Side-chain replacements in a minibinder against a bacterial limonene-1,2-epoxide hydrolase domain-containing protein

A surface that mixes hydrocarbon, charged groups and exposed backbone asks a binder to cover nonpolar patches without burying polar atoms unpartnered. The site studied here, on a bacterial limonene-1,2-epoxide hydrolase domain-containing protein, posed that problem across its helices, strands and loops. All structures and outcomes were computed, and none was tested by experiment.

Target sequence: MTSTPTEVVSSFITSIEGRDAAAAVAHLSSQCEYDNVPIGKVHGRKAVLDILDPLLGSCSTVEWPVLRQATAGNLVFNERLDRFEMAHGWVELEVAGVFEVTNGEITLWRDYFDLATYQNQLPGS

Starting binder sequence: SDAEEIIEELENAEPKSPEELLRVLKRLLRRAKKNGLSEKFIDFFKRRVERLEDPENAEEVFRAAQMRMKHYGLYLRKIIEEEEQ

Modelled complex:
Amino acid sequence: MTSTPTEVVSSFITSIEGRDAAAAVAHLSSQCEYDNVPIGKVHGRKAVLDILDPLLGSCSTVEWPVLRQATAGNLVFNERLDRFEMAHGWVELEVAGVFEVTNGEITLWRDYFDLATYQNQLPGS
Amino acid sequence: SDAEEIIEELENAEPKSPEELLRVLKRLLRRAKKNGLSEKFIDFFKRRVERLEDPENAEEVFRAAQMRMKHYGLYLRKIIEEEEQ
């Protein structure tokens, strides 16, 4: 029995909440596009790992509750509140995400969010 | 500390191109190795240097550094704090 697109995305988010970047990127295809829309795109598991390692590694707790989700074929859309507990406090970011899943792997991970909200919660801004 | 100085230099570098970032990261990588910093700290620089040396990746790595530098600083400081415990 193969995982549904919804199950793949759920497992991916669970890996991120476990602060396990290697487990998270294992859910991605080798050519996955990770698109942080206000920042830019990267391609492939290695590039995503290089983003997730410092992101997750700088946190003590990561909580990404999915507030709403819909699936249409291979596409999964969700609304999340991405919460990161860092040394200086919690960073919270409202995110709308689009995932494309093919053959049990995420081929596109696109997050829409407000860049200023992210940057204003980091120290020394 | 040597690690803190490396982190501060990275945060203050403000490179204007992928080539300038590569030069900065290579310099800091050499200092991290010379000062005997941990493999985890060194790997941060090694992986980004490796990707910057590939023209197909260089713009992605440069843009990520421009946008995420404060986050990189937080990460590197957390590494040294955890290693000092």
């Amino acid at each position: 029995m193969t995982s549904t697109p919804t199950e793949v995305v759920s497992s991916f988010i669970t890996s991120i909440e476990g602060r396990d970047a290697a487990a998270a990127v294992a859910h991605l295809s080798s050519q996955c596009e990770y698109d942080n829309v206000p920042i830019g795109k990267v391609h492939g598991r290695k590039a995503v790992l290089d983003i997730l390692d410092p992101l997750l590694g700088s946190c003590s707790t990561v909580e990404w509750p999915v507030l709403r989700q819909a699936t249409a074929g291979n596409l999964v859309f969700n609304e999340r509140l991405d919460r990161f507990e860092m040394a200086h406090g919690w960073v919270e970011l409202e995110v709308a995400g689009v995932f494309e899943v093919t053959n049990g792997e995420i081929t596109l991970w696109r997050d829409y969010f407000d860049l200023a909200t992210y940057q204003n919660q980091l120290p020394g801004s | 500390s040597d690690a803190e100085e490396i982190i501060e230099e990275l945060e203050n570098a403000e490179p204007k191109s992928p080539e300038e970032l590569l030069r900065v990261l290579k310099r800091l990588l050499r200092r991290a190795k010379k000062n005997g910093l941990s493999e985890k700290f060194i790997d941060f620089f090694k992986r980004r240097v490796e990707r910057l040396e590939d023209p197909e990746n260089a713009e992605e790595v440069f843009r990520a550094a421009q946008m995420r530098m404060k986050h990189y600083g937080l990460y590197l400081r957390k590494i040294i704090e955890e290693e000092e415990q």

The 85-residue binder met the target through helices 3 and 4. A script chose replacements in the binder, and each candidate was built from and compared with the current lead, initially the starting design.

(1) K78→T shortened a lysine that lay against target G57 and S58. Predicted affinity was neither raised nor lowered to any clear degree. Threonine kept only the S58 contact, suggesting that the lysine's length and charge contributed little.

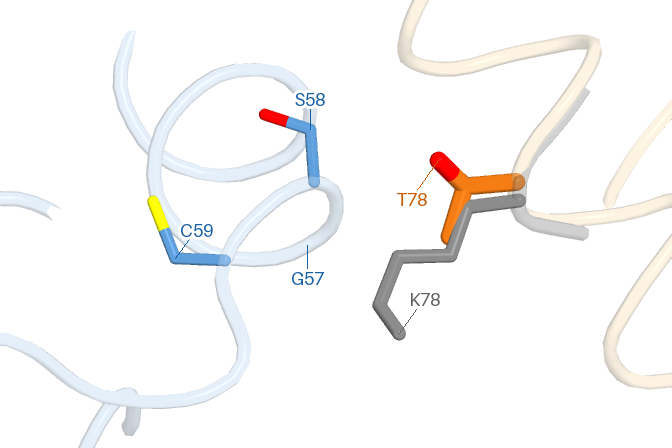
K78→T near target G57, S58 and C59, with the old side chain gray, the new one orange and target residues blue. The close-ups each come from a single predicted structure, whose polar contacts are dashed; the text follows the consensus of the predictions, so the two can differ.

(2) R51→N/Y75→I replaced an arginine that touched target A47 and formed a salt bridge with D50, and a tyrosine resting on target D53, P54 and G57. The pair greatly reduced predicted binding. No reliable pose emerged; loss of the charge, the ring or both could have been responsible.

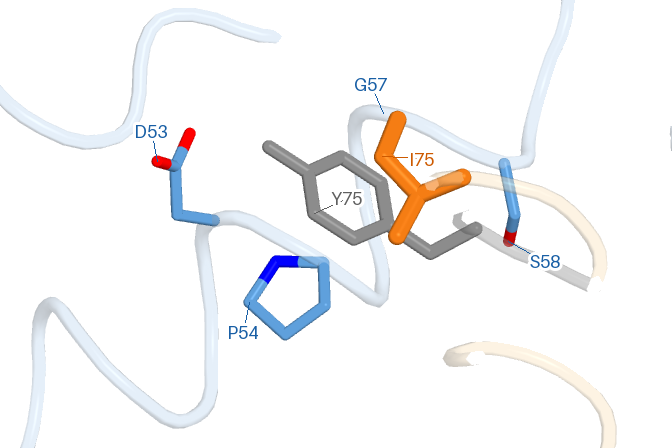
Y75→I beside target D53, P54, G57 and S58.

(3) M67→I/R68→Y changed a methionine contacting target I39 and L115, and an arginine that grazed target N36, I39, I51 and Y118. The modelled variant bound about as favorably as the current lead. Y68 hydrogen-bonded to N36 and met I51, while I67 lost L115, so gains and losses may have cancelled.

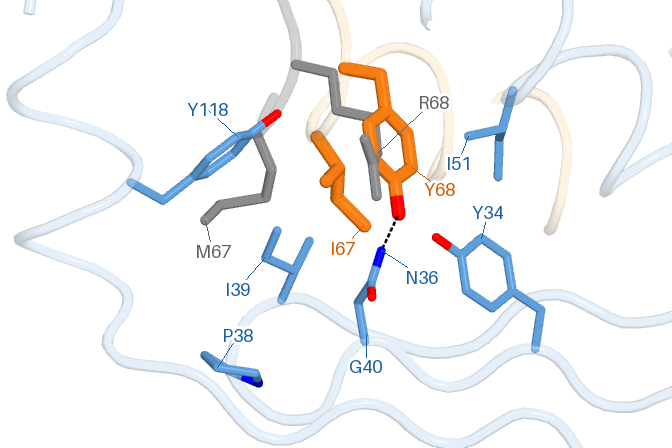
R68→Y/M67→I with target N36, I39, I51 and Y118.

(4) R51→S/Y75→E removed the salt bridge to target D50 and the ring over target P54. Predicted affinity fell sharply, and the binder could not be placed with confidence. A carboxylate near target D53 plausibly added repulsion, although the replacements were not separated.

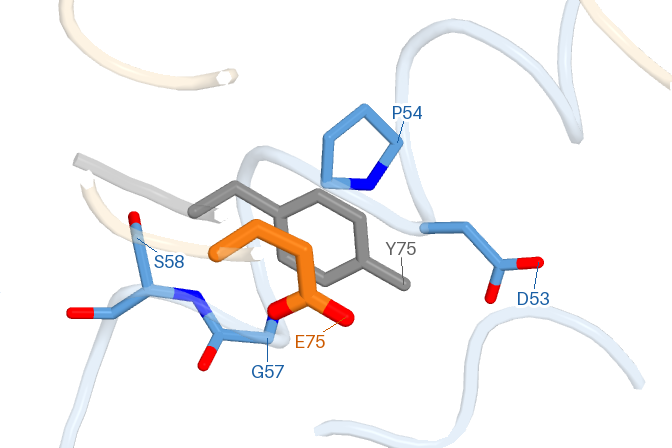
Y75→E beside target D53, P54, G57 and S58.

(5) R48→L/M67→W/K78→H altered residues that respectively hydrogen-bonded to the backbone of target D50, touched I39 and L115, and touched G57 and S58. Together they greatly reduced computed binding. L48 lost steady contact, W67 kept the methionine's partners, and H78 bonded to the G57 backbone. Binder H71 lost its bonds to target L55 and S58, perhaps because the bulky tryptophan displaced helix 4.

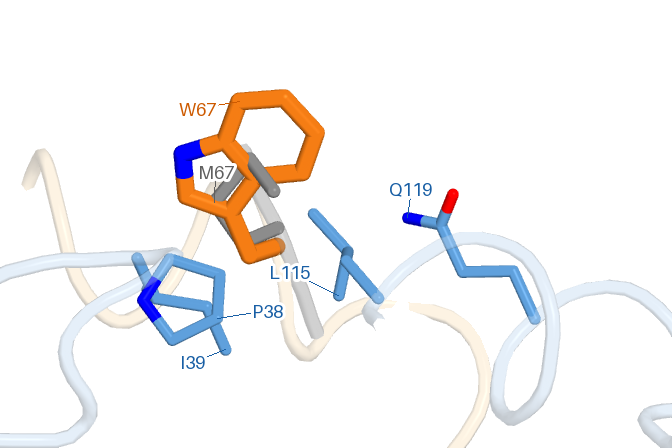
M67→W near target P38, I39, L115 and Q119.

(6) E60→P replaced a helix 4 glutamate that touched target V42 and hydrogen-bonded to H43, including its backbone. In the modelled complex, this variant bound far less favorably. Proline only brushed target K41 and V42, and contacts shifted as far away as binder K78, suggesting that its rigid backbone disturbed the seating of the helix.

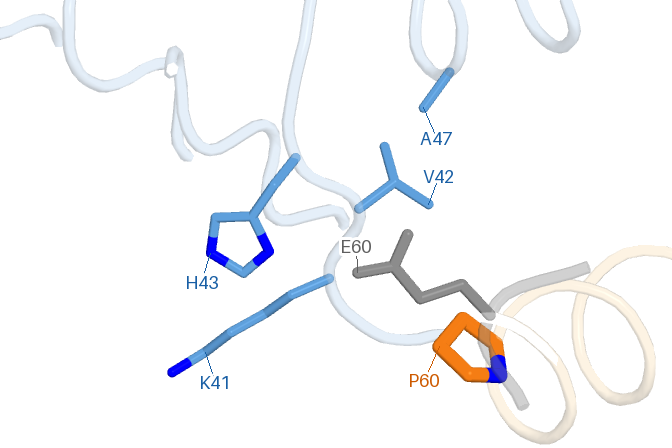
E60→P near target K41, V42 and H43.

(7) H71→R/L74→I changed a histidine that contacted target L55 and M86 and hydrogen-bonded to S58, Y118 and the L55 backbone, along with a leucine touching target P123. Predicted affinity dropped steeply. No dependable pose remained, possibly because a long, charged arginine suited this partly nonpolar recess poorly.

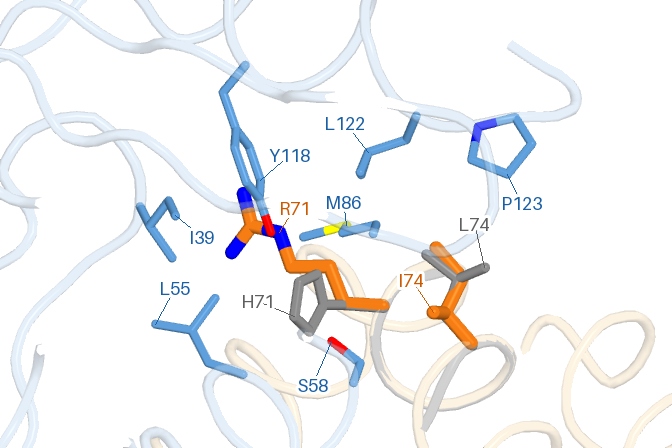
H71→R/L74→I laid onto the earlier pose, with target L55, S58, M86, Y118 and P123.

(8) Y75→M exchanged the ring over target D53, P54 and G57 for a flexible chain. This alone greatly weakened predicted binding. Methionine kept D53 and P54 but lost G57, and binder M67 and H71 also lost interactions. A broad, flat ring probably fitted the shallow proline and glycine surface better and steadied neighboring contacts.

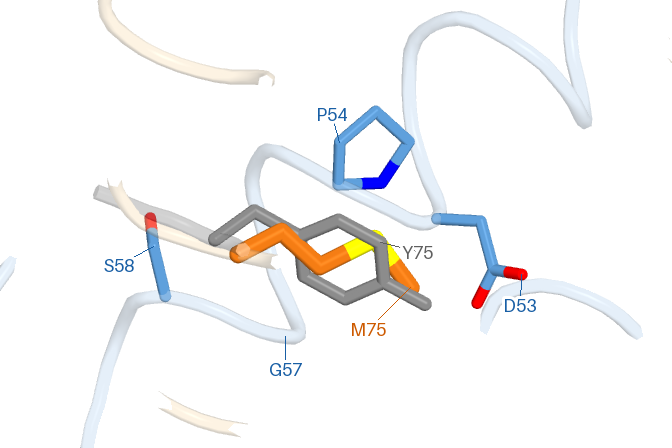
Y75→M beside target D53, P54, G57 and S58.

(9) R68→Y/Y72→N/L74→Y replaced the loosely engaged arginine, a tyrosine on target P54 and the leucine on target P123. The modelled variant bound less favorably. Y68 again bonded to target N36, but N72 scarcely reached P54, and Y74 moved to target S58 and M86. Since Y68 had been tolerated in candidate 3, positions 72 and 74 were the likelier causes.

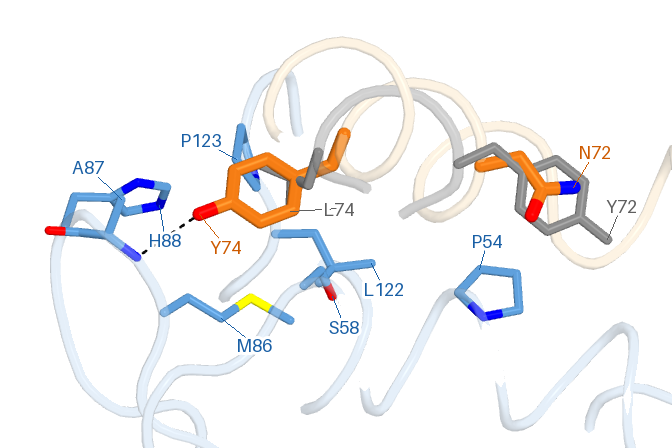
L74→Y/Y72→N with target P54, S58, M86 and P123.

(10) H71→N/Y72→N/Y75→R removed the histidine beside target L55 and both tyrosines around target P54. Computed affinity was much lower, and no trustworthy pose was found. Polar side chains probably could not replace the nonpolar cover these rings provided.

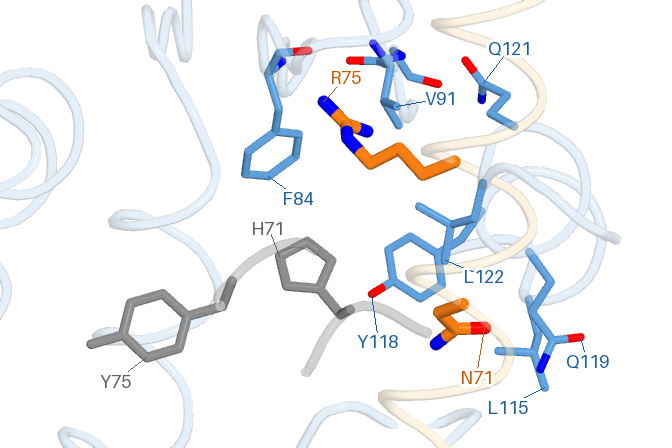
H71→N/Y75→R laid onto the earlier pose, with target F84, L115, Y118 and L122.

(11) E60→D/K78→R preserved both charges while changing the residues at target V42 and H43, and at target G57 and S58. The pair reduced predicted binding. D60 touched target A47 instead, R78 approached the like-charged target R19, and binder R47 lost its salt bridge to D50. The shorter acid may have shifted the pose.

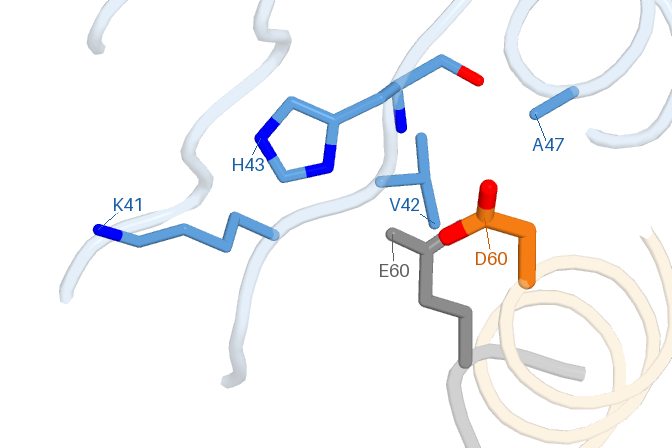
E60→D near target V42, H43 and A47.

(12) A64→Y enlarged a helix 4 alanine that had no steady target contact. The modelled variant bound more favorably and became the current lead. Tyrosine hydrogen-bonded to target N36 and contacted I39, V42 and I51, while binder R68 settled against target Y118. The ring apparently filled a vacant nonpolar space that also offered a partner for its hydroxyl.

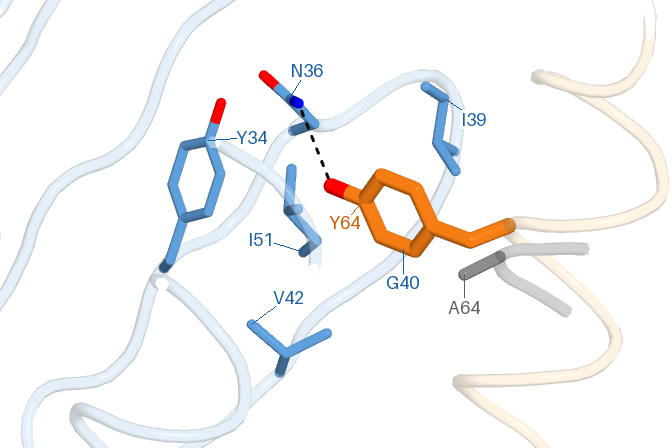
A64→Y among target N36, I39, V42 and I51.

(13) K70→G removed a side chain lying against target L122. Predicted affinity was essentially unchanged, and the lead was retained. Glycine only skimmed target P123, implying that the lysine's contact with this loop mattered little.

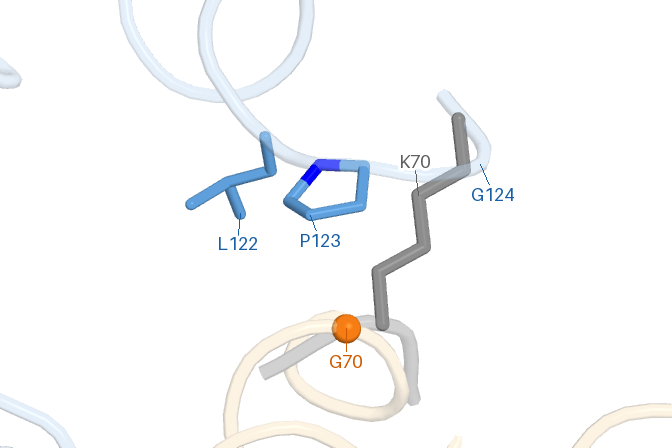
K70→G beside target L122, P123 and G124.

(14) R47→E/K78→V reversed a charge paired with target D50 and D53 and shortened the lysine at target G57 and S58. Computed binding was not appreciably altered. V78 kept S58, while E47 sat near both aspartates. The contacts did not explain this tolerance, though solvent may have screened the repulsion.

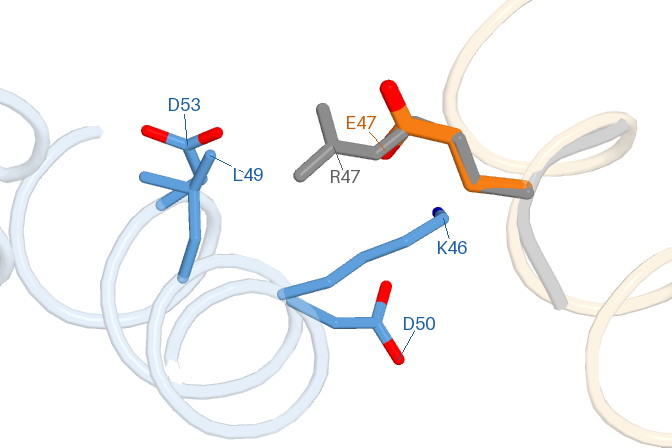
R47→E near target K46, D50 and D53.

(15) R51→T/E60→Q neutralized the arginine at target A47 and D50 and the glutamate touching target V42. In the modelled complex, the variant bound less favorably. T51 hydrogen-bonded to target K46 and D50, Q60 moved to G40 and K41, and binder Y64 lost V42. The missing salt bridge was a plausible, though unisolated, cause.

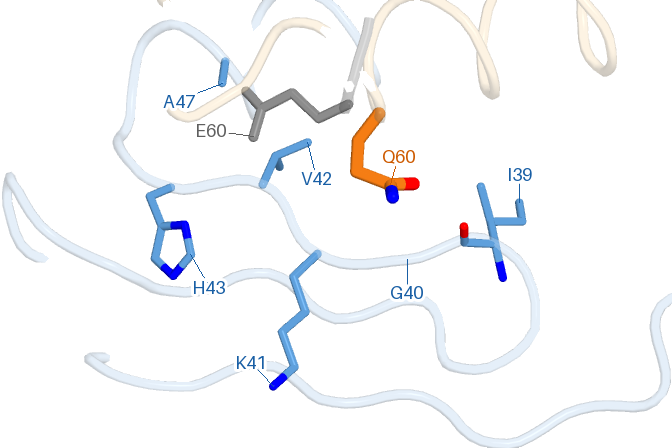
E60→Q near target G40, K41 and V42.

(16) E60→Q/M67→V changed the glutamate on target V42 and the methionine on target I39 and L115. Predicted affinity rose, and this candidate became the current lead. Q60 made only glancing contacts, while V67 met target I39 and Y118. A compact side chain may have fitted better beside binder Y64, though neither replacement could be credited alone. The tolerance of Q60 also pointed to R51→T as the liability in candidate 15.

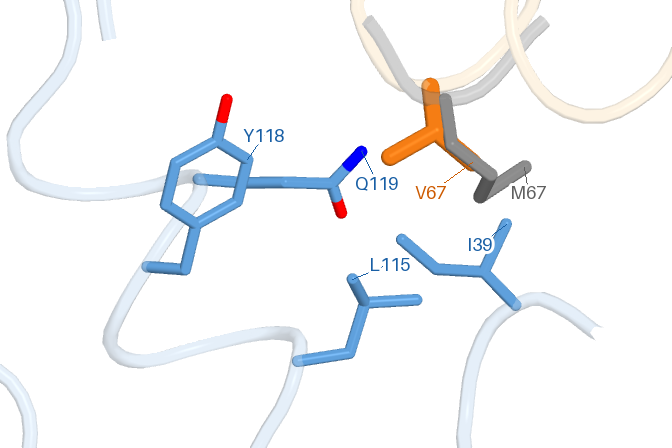
M67→V among target I39, L115 and Y118.

(17) D2→E/H71→V/I80→A changed two residues without steady target contacts and the histidine that touched target L55 and M86 and bonded to S58 and Y118. The combination boosted predicted binding and was carried forward. V71 lay against target L55 and L122, and binder L74 gained M86. Nonpolar packing may have outweighed the histidine's hydrogen bonds, although the other replacements could have acted through the fold.

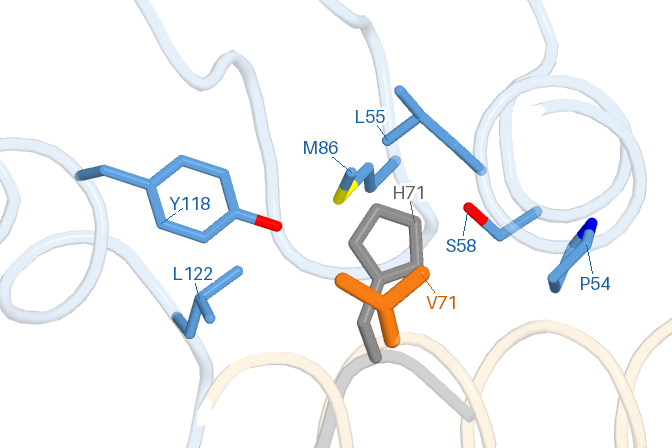
H71→V with target L55, S58, M86, Y118 and L122.

(18) Q60→L/Y64→A/V67→M replaced the glutamine now along target G40, K41 and V42, the tyrosine at target N36, I39 and I51, and the valine at target I39 and L115. The modelled variant bound far less favorably. L60 hardly reached K41, A64 had no steady contact, and M67 kept the valine's partners. In light of candidate 12, losing the ring was probably a major cause.

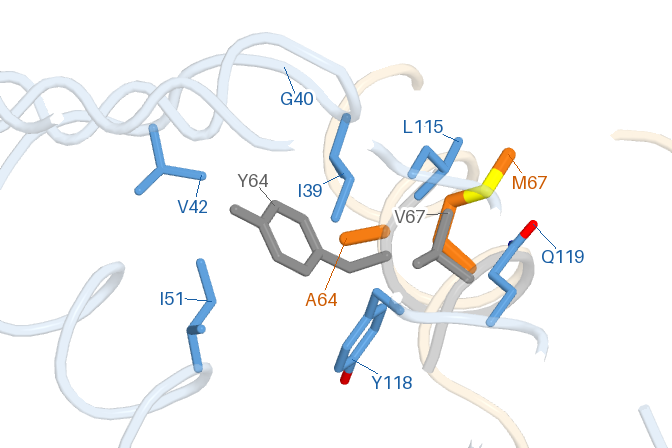
V67→M/Y64→A with target I39, V42, I51 and L115.

(19) F44→Y/Q60→E/Y64→F added a hydroxyl to a phenylalanine grazing target P54, restored the acid near target V42, and removed the hydroxyl bonded to target N36. Predicted affinity was lowered. Y44 had no steady contact, and E60 touched only V42. F64 contacted target N36, I39, V42 and I51 without the hydrogen bond, whose loss may have contributed.

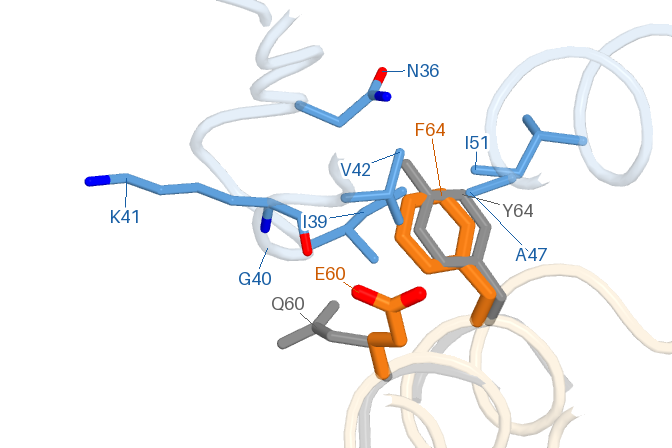
Y64→F/Q60→E with target N36, I39, V42 and I51.

Candidate 17 was the best design overall, carrying D2→E/E60→Q/A64→Y/M67→V/H71→V/I80→A. Its interface was modelled with confidence, and its predicted binding far exceeded that of the starting design.

Final binder sequence: SEAEEIIEELENAEPKSPEELLRVLKRLLRRAKKNGLSEKFIDFFKRRVERLEDPENAEQVFRYAQVRMKVYGLYLRKIAEEEEQ

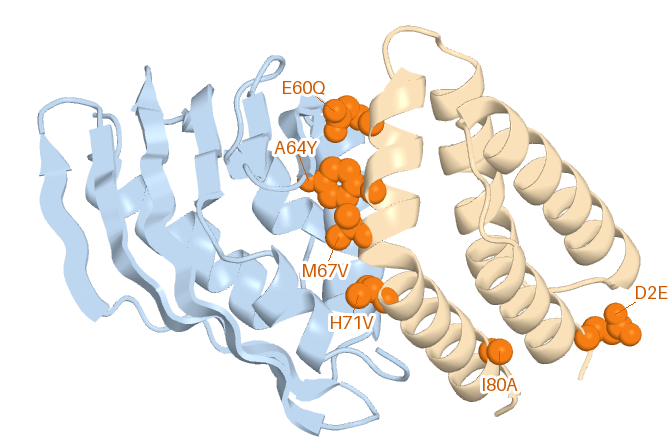
The whole final complex, with the target pale blue, the binder pale orange and side chains differing from the start shown as orange spheres.

The predictions favored an interface carried by binder helix 4, with aromatic rings flanking compact nonpolar residues. The clearest preferences were tyrosine at 64, covering target I39 and I51 while bonding to N36, and tyrosine at 75, lying over target P54 and G57. Valines at 67 and 71, facing target I39, L115, L55 and L122, were supported only in combination with other replacements, as was glutamine at 60. Less directly, the results favored keeping binder Y72 on target P54, L74 near target M86 and P123, and R51 paired with target D50. Binder positions 47, 70 and 78 appeared more permissive.

The models disfavored proline at 60 and loss of the ring at 64 or 75. Tryptophan at 67, arginine or asparagine at 71, and an acid at 75 occurred only in combinations with much weaker predicted binding, and were also best avoided.